Stepwise substitutions in a nanobody against a rhodanese-related sulfurtransferase

The target was a rhodanese-related sulfurtransferase from the Terrabacteria group, or possibly one domain of it. Its site was a face of beta strands and adjoining loops that mixed acidic, aromatic and small side chains.

Target sequence: MSILADIQKWYASNCDGEWEHGFGITINTLDNPGWSVTINLKDTNLEGKNFEPFQNEASEERWIYCSVEENKFRGAGDETKLEEILKVFLDWAFVAKRRLVETARTAH

The binder was a nanobody of 116 residues, numbered sequentially rather than by an antibody scheme.

Starting sequence: EVQLVESGGGLVQAGGSLGLSCSASGLLLSIYDVGWYRQAPGKQREFVARITTRGSTDYADTVKGRFTISRDNAKNTVYLQMNSLKPEDTAVYYCSSKLADIVEYWGQGTLVTVSS

Predicted starting complex, target first:
Amino acid sequence: MSILADIQKWYASNCDGEWEHGFGITINTLDNPGWSVTINLKDTNLEGKNFEPFQNEASEERWIYCSVEENKFRGAGDETKLEEILKVFLDWAFVAKRRLVETARTAH
Amino acid sequence: EVQLVESGGGLVQAGGSLGLSCSASGLLLSIYDVGWYRQAPGKQREFVARITTRGSTDYADTVKGRFTISRDNAKNTVYLQMNSLKPEDTAVYYCSSKLADIVEYWGQGTLVTVSS
């Protein structure tokens, strides 16, 4: 399914008359230039779920950072990274755990 | 591993000048807003100067006209030139880098002592 459709599905699944009033998803541009994405995790099934910070600063022009702190997913990246930020979130949000553990065991 | 390392601190006479450096490893400082903060013994940390990724600068009123912040992205370093120093400028000076509203790194600080 498209990243746009999946982000809409996740947002809709958390709308309960209360949660969405805390500005559940915010997307801004950055002066770098770039994108900033903040997603409110409080009172969702993602609250307290472990997230491995993701960072790649390949150059001044190509960079991305994603983390979870203080019950918020926070992503930023250069002007080409909006979709990748959302994909990082969705891959984490819709899969209880990456198959990394299973893949590491079967690969070894 | 990300590190911010301040250097250039020391003892200087009132009216003198001192240049501080903040060097970064493990990050590209050019994509970060960088600030200098200071903390005197028994006081809260206070803002001194800030430089954005686009080169805009901002200063605390107490240091305007005396301090100058600059960056050299090729050297991955930010500088604080301090002129006309006063005893009240005595503090530990910290470098901080911030990427968007997401992550903030701090150095361990460098001591500046201004004697009268």

All structures and binding outcomes here were computed, and none was measured. At the start, the binder's CDR1 loop (L28, S30, I31, Y32) lay along target N32, E57, S59, E60 and W63. In CDR2, R54 formed a salt bridge with target D31. CDR3, from L99 to V103, met target L30, W63, Y65 and the stretch from R74 to A76. Each step was compared with the parent sequence, meaning the best design up to that point.

Step 1 was Y32R+T53N, and this variant was predicted to be a stronger binder than the parent sequence. In CDR1, Y32 had hydrogen-bonded to target E57 and rested against it, whereas R32 formed a salt bridge, a natural pairing with a carboxylate. In CDR2, N53 only grazed the target, much as T53 had. Binder G26 and R54 also gained hydrogen bonds, to target Q55 and D31 respectively. The salt bridge was a plausible cause, although neither substitution was tested alone. Both were carried forward.

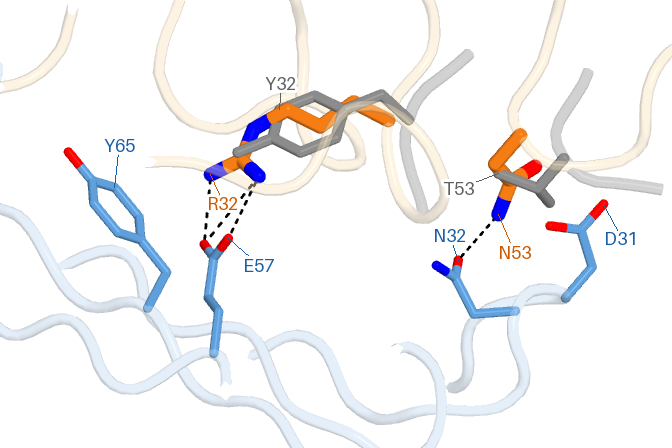
Y32R+T53N near target D31, N32, E57 and Y65, with old side chains in gray, new ones in orange and target residues in blue. Only one of the repeated predictions is pictured each time, with dashes for its possible hydrogen bonds; the text follows the consensus of the predictions, so the two can differ.

Step 2 was I31Q+L99Y, and predicted affinity was severely compromised. I31 in CDR1 had packed against target E57, E60 and W63, its backbone hydrogen-bonded to target N32, while L99 in CDR3 lay on target W63, Y65 and A76. The variant could not be placed reliably on the target. A polar amide and a larger ring may have fitted this aromatic patch poorly, so the parent sequence stayed.

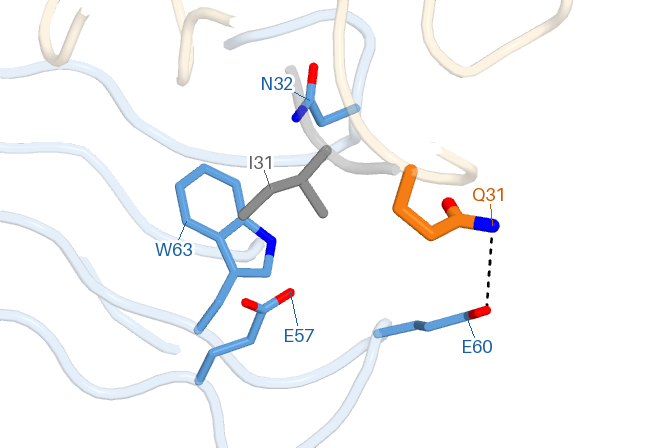
I31Q beside target N32, E57, E60 and W63.

Step 3, I102Y+V103W in CDR3, came out as a gain for modelled binding. In the parent sequence, V103 had no lasting contact. W103 spread across target Y65, R74, G75 and A76 and hydrogen-bonded to S67. Y102 kept the isoleucine's contact with target R74 but gave up Y65. Small residues such as glycine and alanine leave room on a strand, which the broad indole probably filled. The pair entered the parent sequence together.

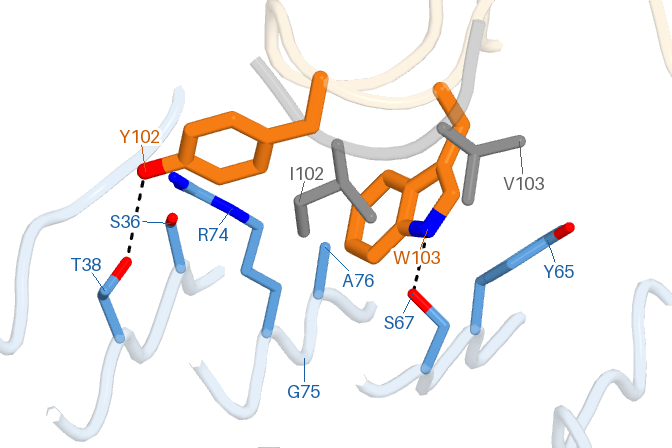
I102Y+V103W with target Y65, S67, R74, G75 and A76.

In step 4, the N53L+R54Y change in CDR2 sharply decreased predicted affinity. N53 had rested on target N32, and R54 had packed against target D31 and N32 while hydrogen-bonding to their backbone. No dependable pose emerged for the variant, which was dropped. Greasier, uncharged side chains presumably suited this polar, acidic loop less well.

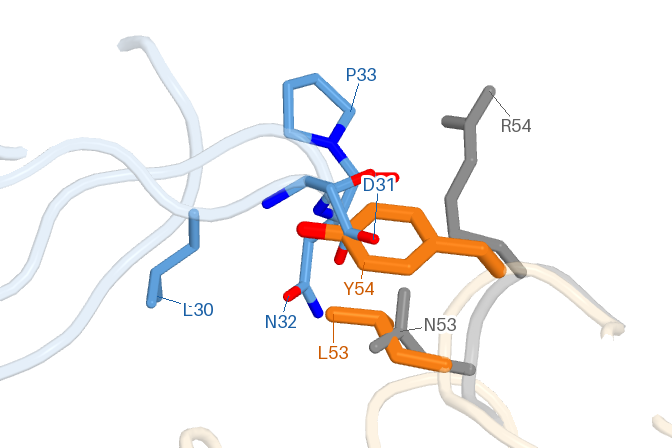
N53L+R54Y laid onto the parent sequence's pose, near target L30, D31, N32 and P33.

With I31T+L99I, in step 5, the target was expected to associate far less readily than with the parent sequence. The modelled complex was too uncertain to show what replaced the packing of I31 and L99 around target W63. Threonine is smaller and more polar than isoleucine, and isoleucine branches closer to the backbone than leucine, so either could have spoiled the fit. Neither was kept.

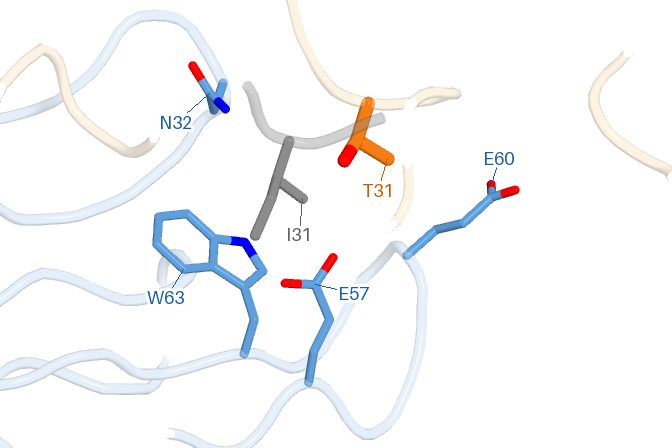
I31T beside target N32, E57, E60 and W63.

In step 6, the Y102T variant had a weaker computed hold on the target than the parent sequence. Y102 had packed against target R74, which the short threonine hardly reached. An aromatic face stacks well on arginine, and this single substitution suggested that the contact mattered. Tyrosine stayed.

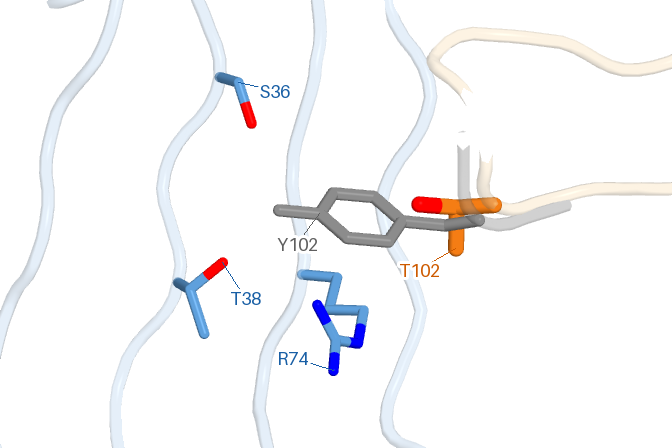
Y102T near target S36, T38 and R74.

Step 7, L28R+S30Y in CDR1, gave a much weaker predicted binder. L28 had packed on target E57 and S59, with a backbone hydrogen bond to E57, but R28 only brushed E57. Y30 went beyond the serine's contact with target E60, packing on S59 and E60 and hydrogen-bonding to their backbone. Those additions may not have compensated for the grip lost at position 28, and the pair was discarded.

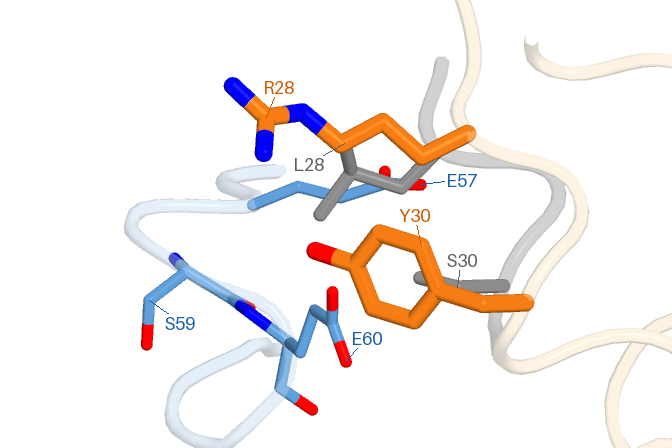
L28R+S30Y with target E57, S59 and E60.

For N53D+L99I, in step 8, modelled affinity was badly compromised. N53 had leaned on target N32, and L99 on target W63 and Y65, but the variant had no trustworthy pose. Aspartate would have brought a negative charge near target D31. L99I had also been present in step 5, which cast suspicion on it without isolating it. The parent sequence was unchanged.

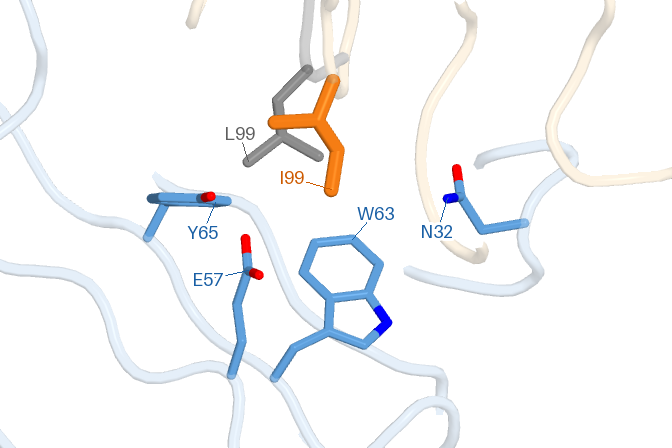
L99I near target N32, E57, W63 and Y65.

Step 9, L27T+L28K in CDR1, amounted to a large loss for predicted binding. L27 had scarcely met the target, whereas T27 hydrogen-bonded to target E57 and Y65. K28 hydrogen-bonded to E57 and still lay on S59, but lost the leucine's packing against E57. The binder's R32 also lost its salt bridge to E57. The new hydrogen bonds were apparently a poor exchange, and neither substitution was retained.

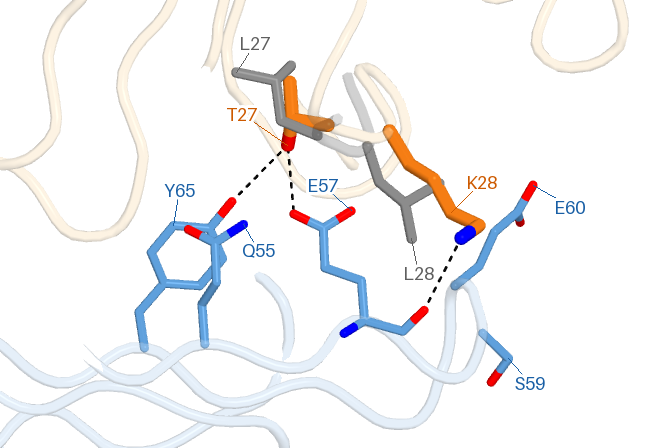
L27T+L28K with target Q55, E57, S59, E60 and Y65.

In step 10, the L28F change increased predicted affinity. F28 preserved the backbone hydrogen bond to target E57 and the packing on E57 and S59, and it also reached E60. Glutamates have nonpolar stems, which a flat ring could plausibly cover better than leucine. Elsewhere, R32 gained a hydrogen bond to target Y65, N53 gained one to target D31, and W103 met target C66, while G26 and A100 let go of target Q55 and L30. F28 joined the parent sequence.

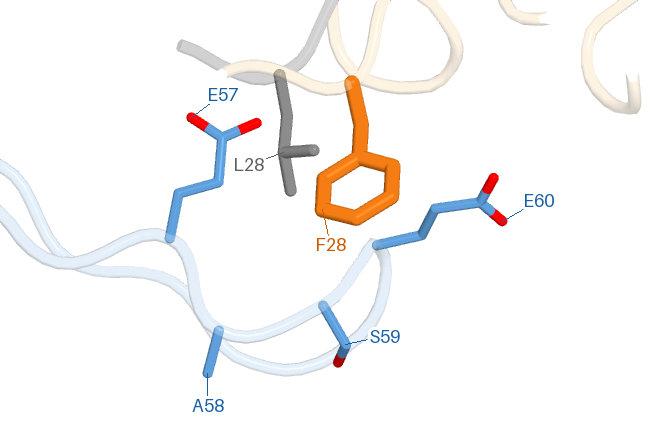
L28F against target E57, A58, S59 and E60.

Step 11 introduced E104R in CDR3, and the variant was predicted to associate far less readily. Neither side chain had a persistent contact with the target, although nearby Y102 lost the hydrogen bond that it made to target E69 in the parent sequence. The contacts did not explain so large an effect. Reversing the charge may have disturbed the loop itself, and E104 stayed.

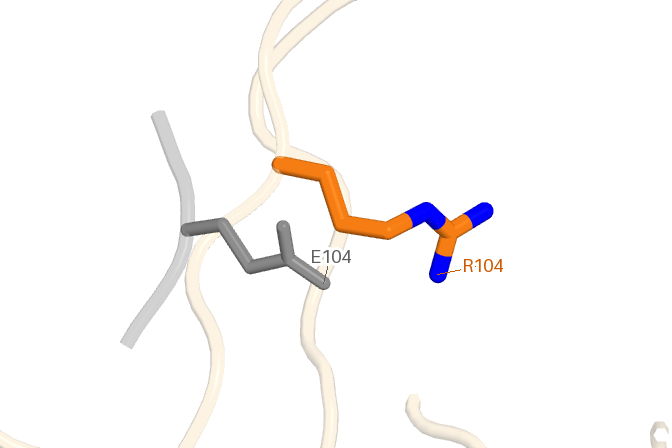
E104R, with no target residue close enough to be drawn.

In step 12, the L27F+T52S variant held the target about as strongly as the parent sequence, by prediction. Position 27 only skimmed target E57 with either side chain, and position 52 in CDR2 had no regular contact before or after. Both seemed peripheral, and the pair was not adopted.

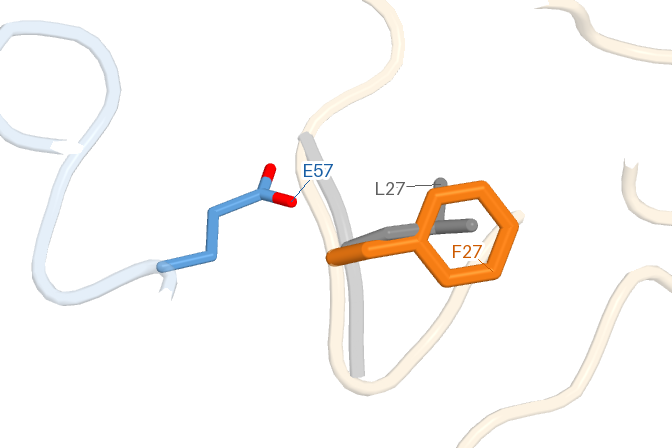
L27F near target E57.

Step 13, S30A+E104R, produced a far weaker predicted binder, which was set aside. S30 had only a glancing contact with target E60, E104 had no steady one, and the variant's placement was unreliable. E104R had been damaging alone, so it could have accounted for this result without any help from S30A.

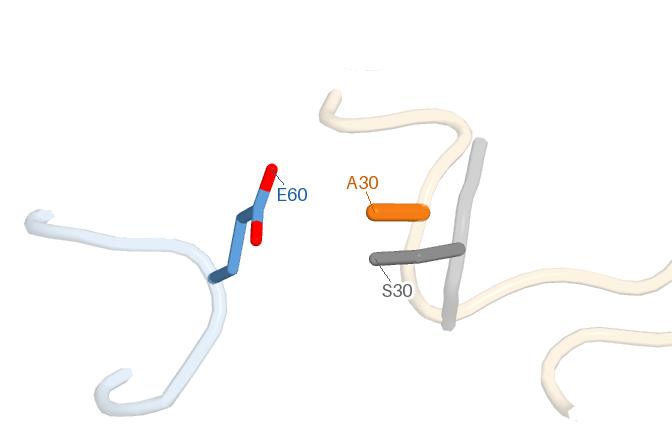
S30A near target E60.

For F28R+R32Y, in step 14, computed affinity was heavily compromised. R28 retained the phenylalanine's packing partners and added hydrogen bonds to the backbone of target E57 and A58. Y32 hydrogen-bonded to and packed on target Y65, but the salt bridge to E57 was gone, as was the hydrogen bond from W103 to target S67. An arginine at 28 evidently could not make up for what was removed, and the variant was dropped.

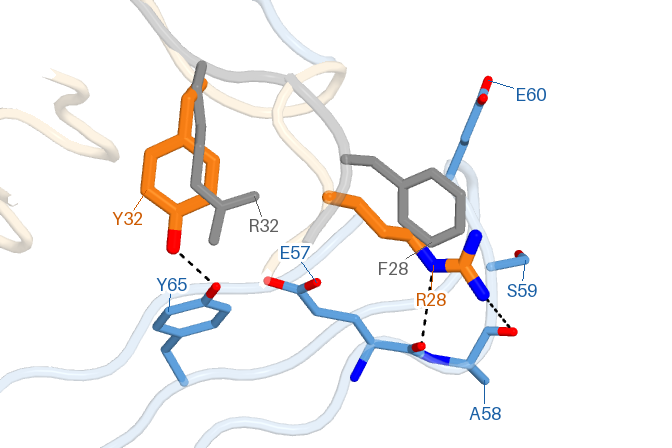
F28R+R32Y with target E57, A58, S59, E60 and Y65.

Step 15, L27F+S30A, made little difference to predicted binding. F27 remained at the fringe of target E57, and A30 settled against target E60, which the serine had only grazed. The serine hydroxyl therefore looked dispensable, pointing again to E104R as the problem in step 13. The parent sequence stood.

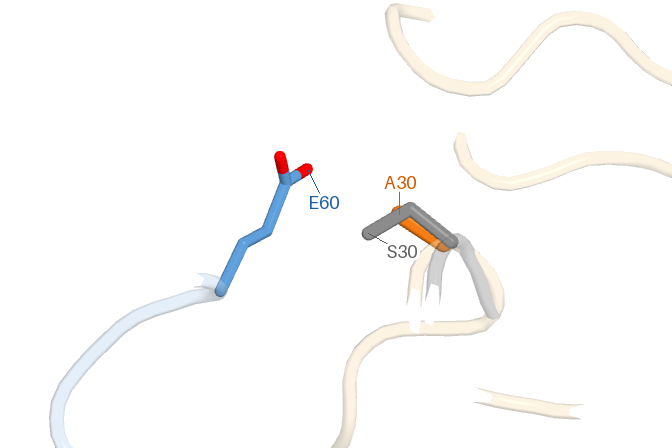
S30A beside target E60.

In step 16, the F28K change greatly decreased modelled affinity. K28 still packed on target E57 and S59 and added a hydrogen bond to the E57 backbone, but it lost E60 and formed no salt bridge. This isolated substitution agreed with steps 7, 9 and 14: despite the surrounding glutamates, position 28 seemed to need nonpolar bulk rather than positive charge. F28 stayed.

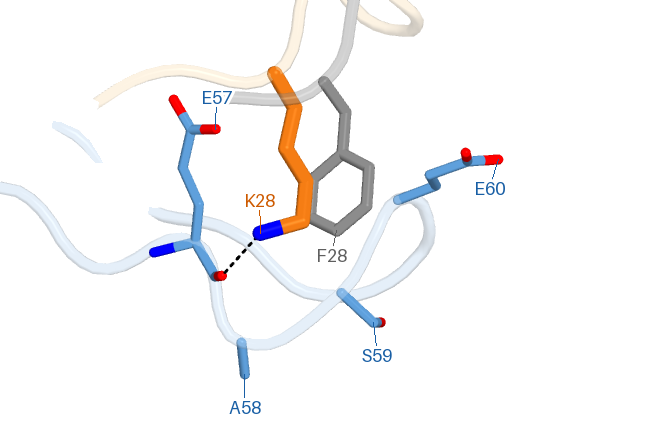
F28K with target E57, A58, S59 and E60.

With S30G+R32L, in step 17, the predicted attachment was much weaker than in the parent sequence, and no credible pose was found. Leucine could supply neither the salt bridge to target E57 nor the hydrogen bond to Y65 that R32 had made. Glycine, replacing a serine at the edge of target E60, may also have loosened CDR1, so the blame could not be divided. Both were rejected.

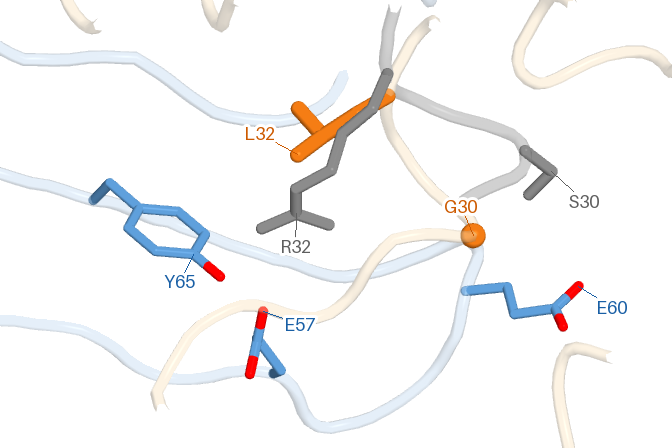
S30G+R32L near target E57, E60 and Y65.

The best design overall was the one from step 10, carrying L28F+Y32R+T53N+I102Y+V103W. It was predicted to bind far better than the start, although its modelled interface was only moderately certain.

Final sequence: EVQLVESGGGLVQAGGSLGLSCSASGLFLSIRDVGWYRQAPGKQREFVARITNRGSTDYADTVKGRFTISRDNAKNTVYLQMNSLKPEDTAVYYCSSKLADYWEYWGQGTLVTVSS

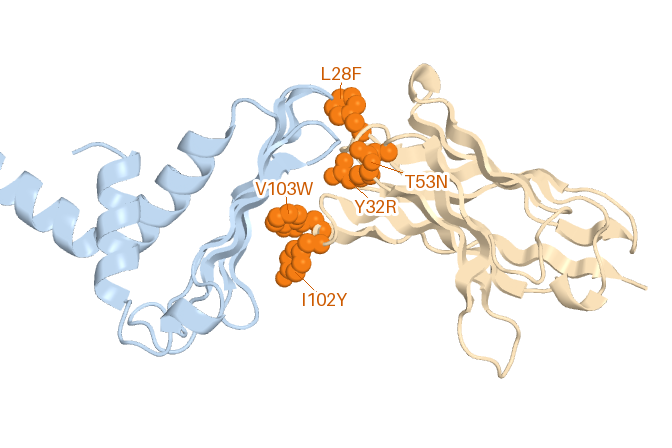
The whole final complex, with the target in pale blue, the binder in pale orange and side chains that differ from the start as orange spheres.

The predictions favored an aromatic ring at binder position 28, over target E57, S59 and E60, and tyrosine rather than threonine at 102, against target R74. On evidence from paired substitutions, they also favored arginine at 32 for target E57 and Y65, tryptophan at 103 across target Y65 and R74 to A76, the original aliphatic I31 and L99 around target W63, and polar N53 and R54 beside target D31. Positions 27, 30 and 52 tolerated some changes without benefit. The clearest things to avoid were a basic side chain at 28 and arginine in place of E104, even though the site was acidic.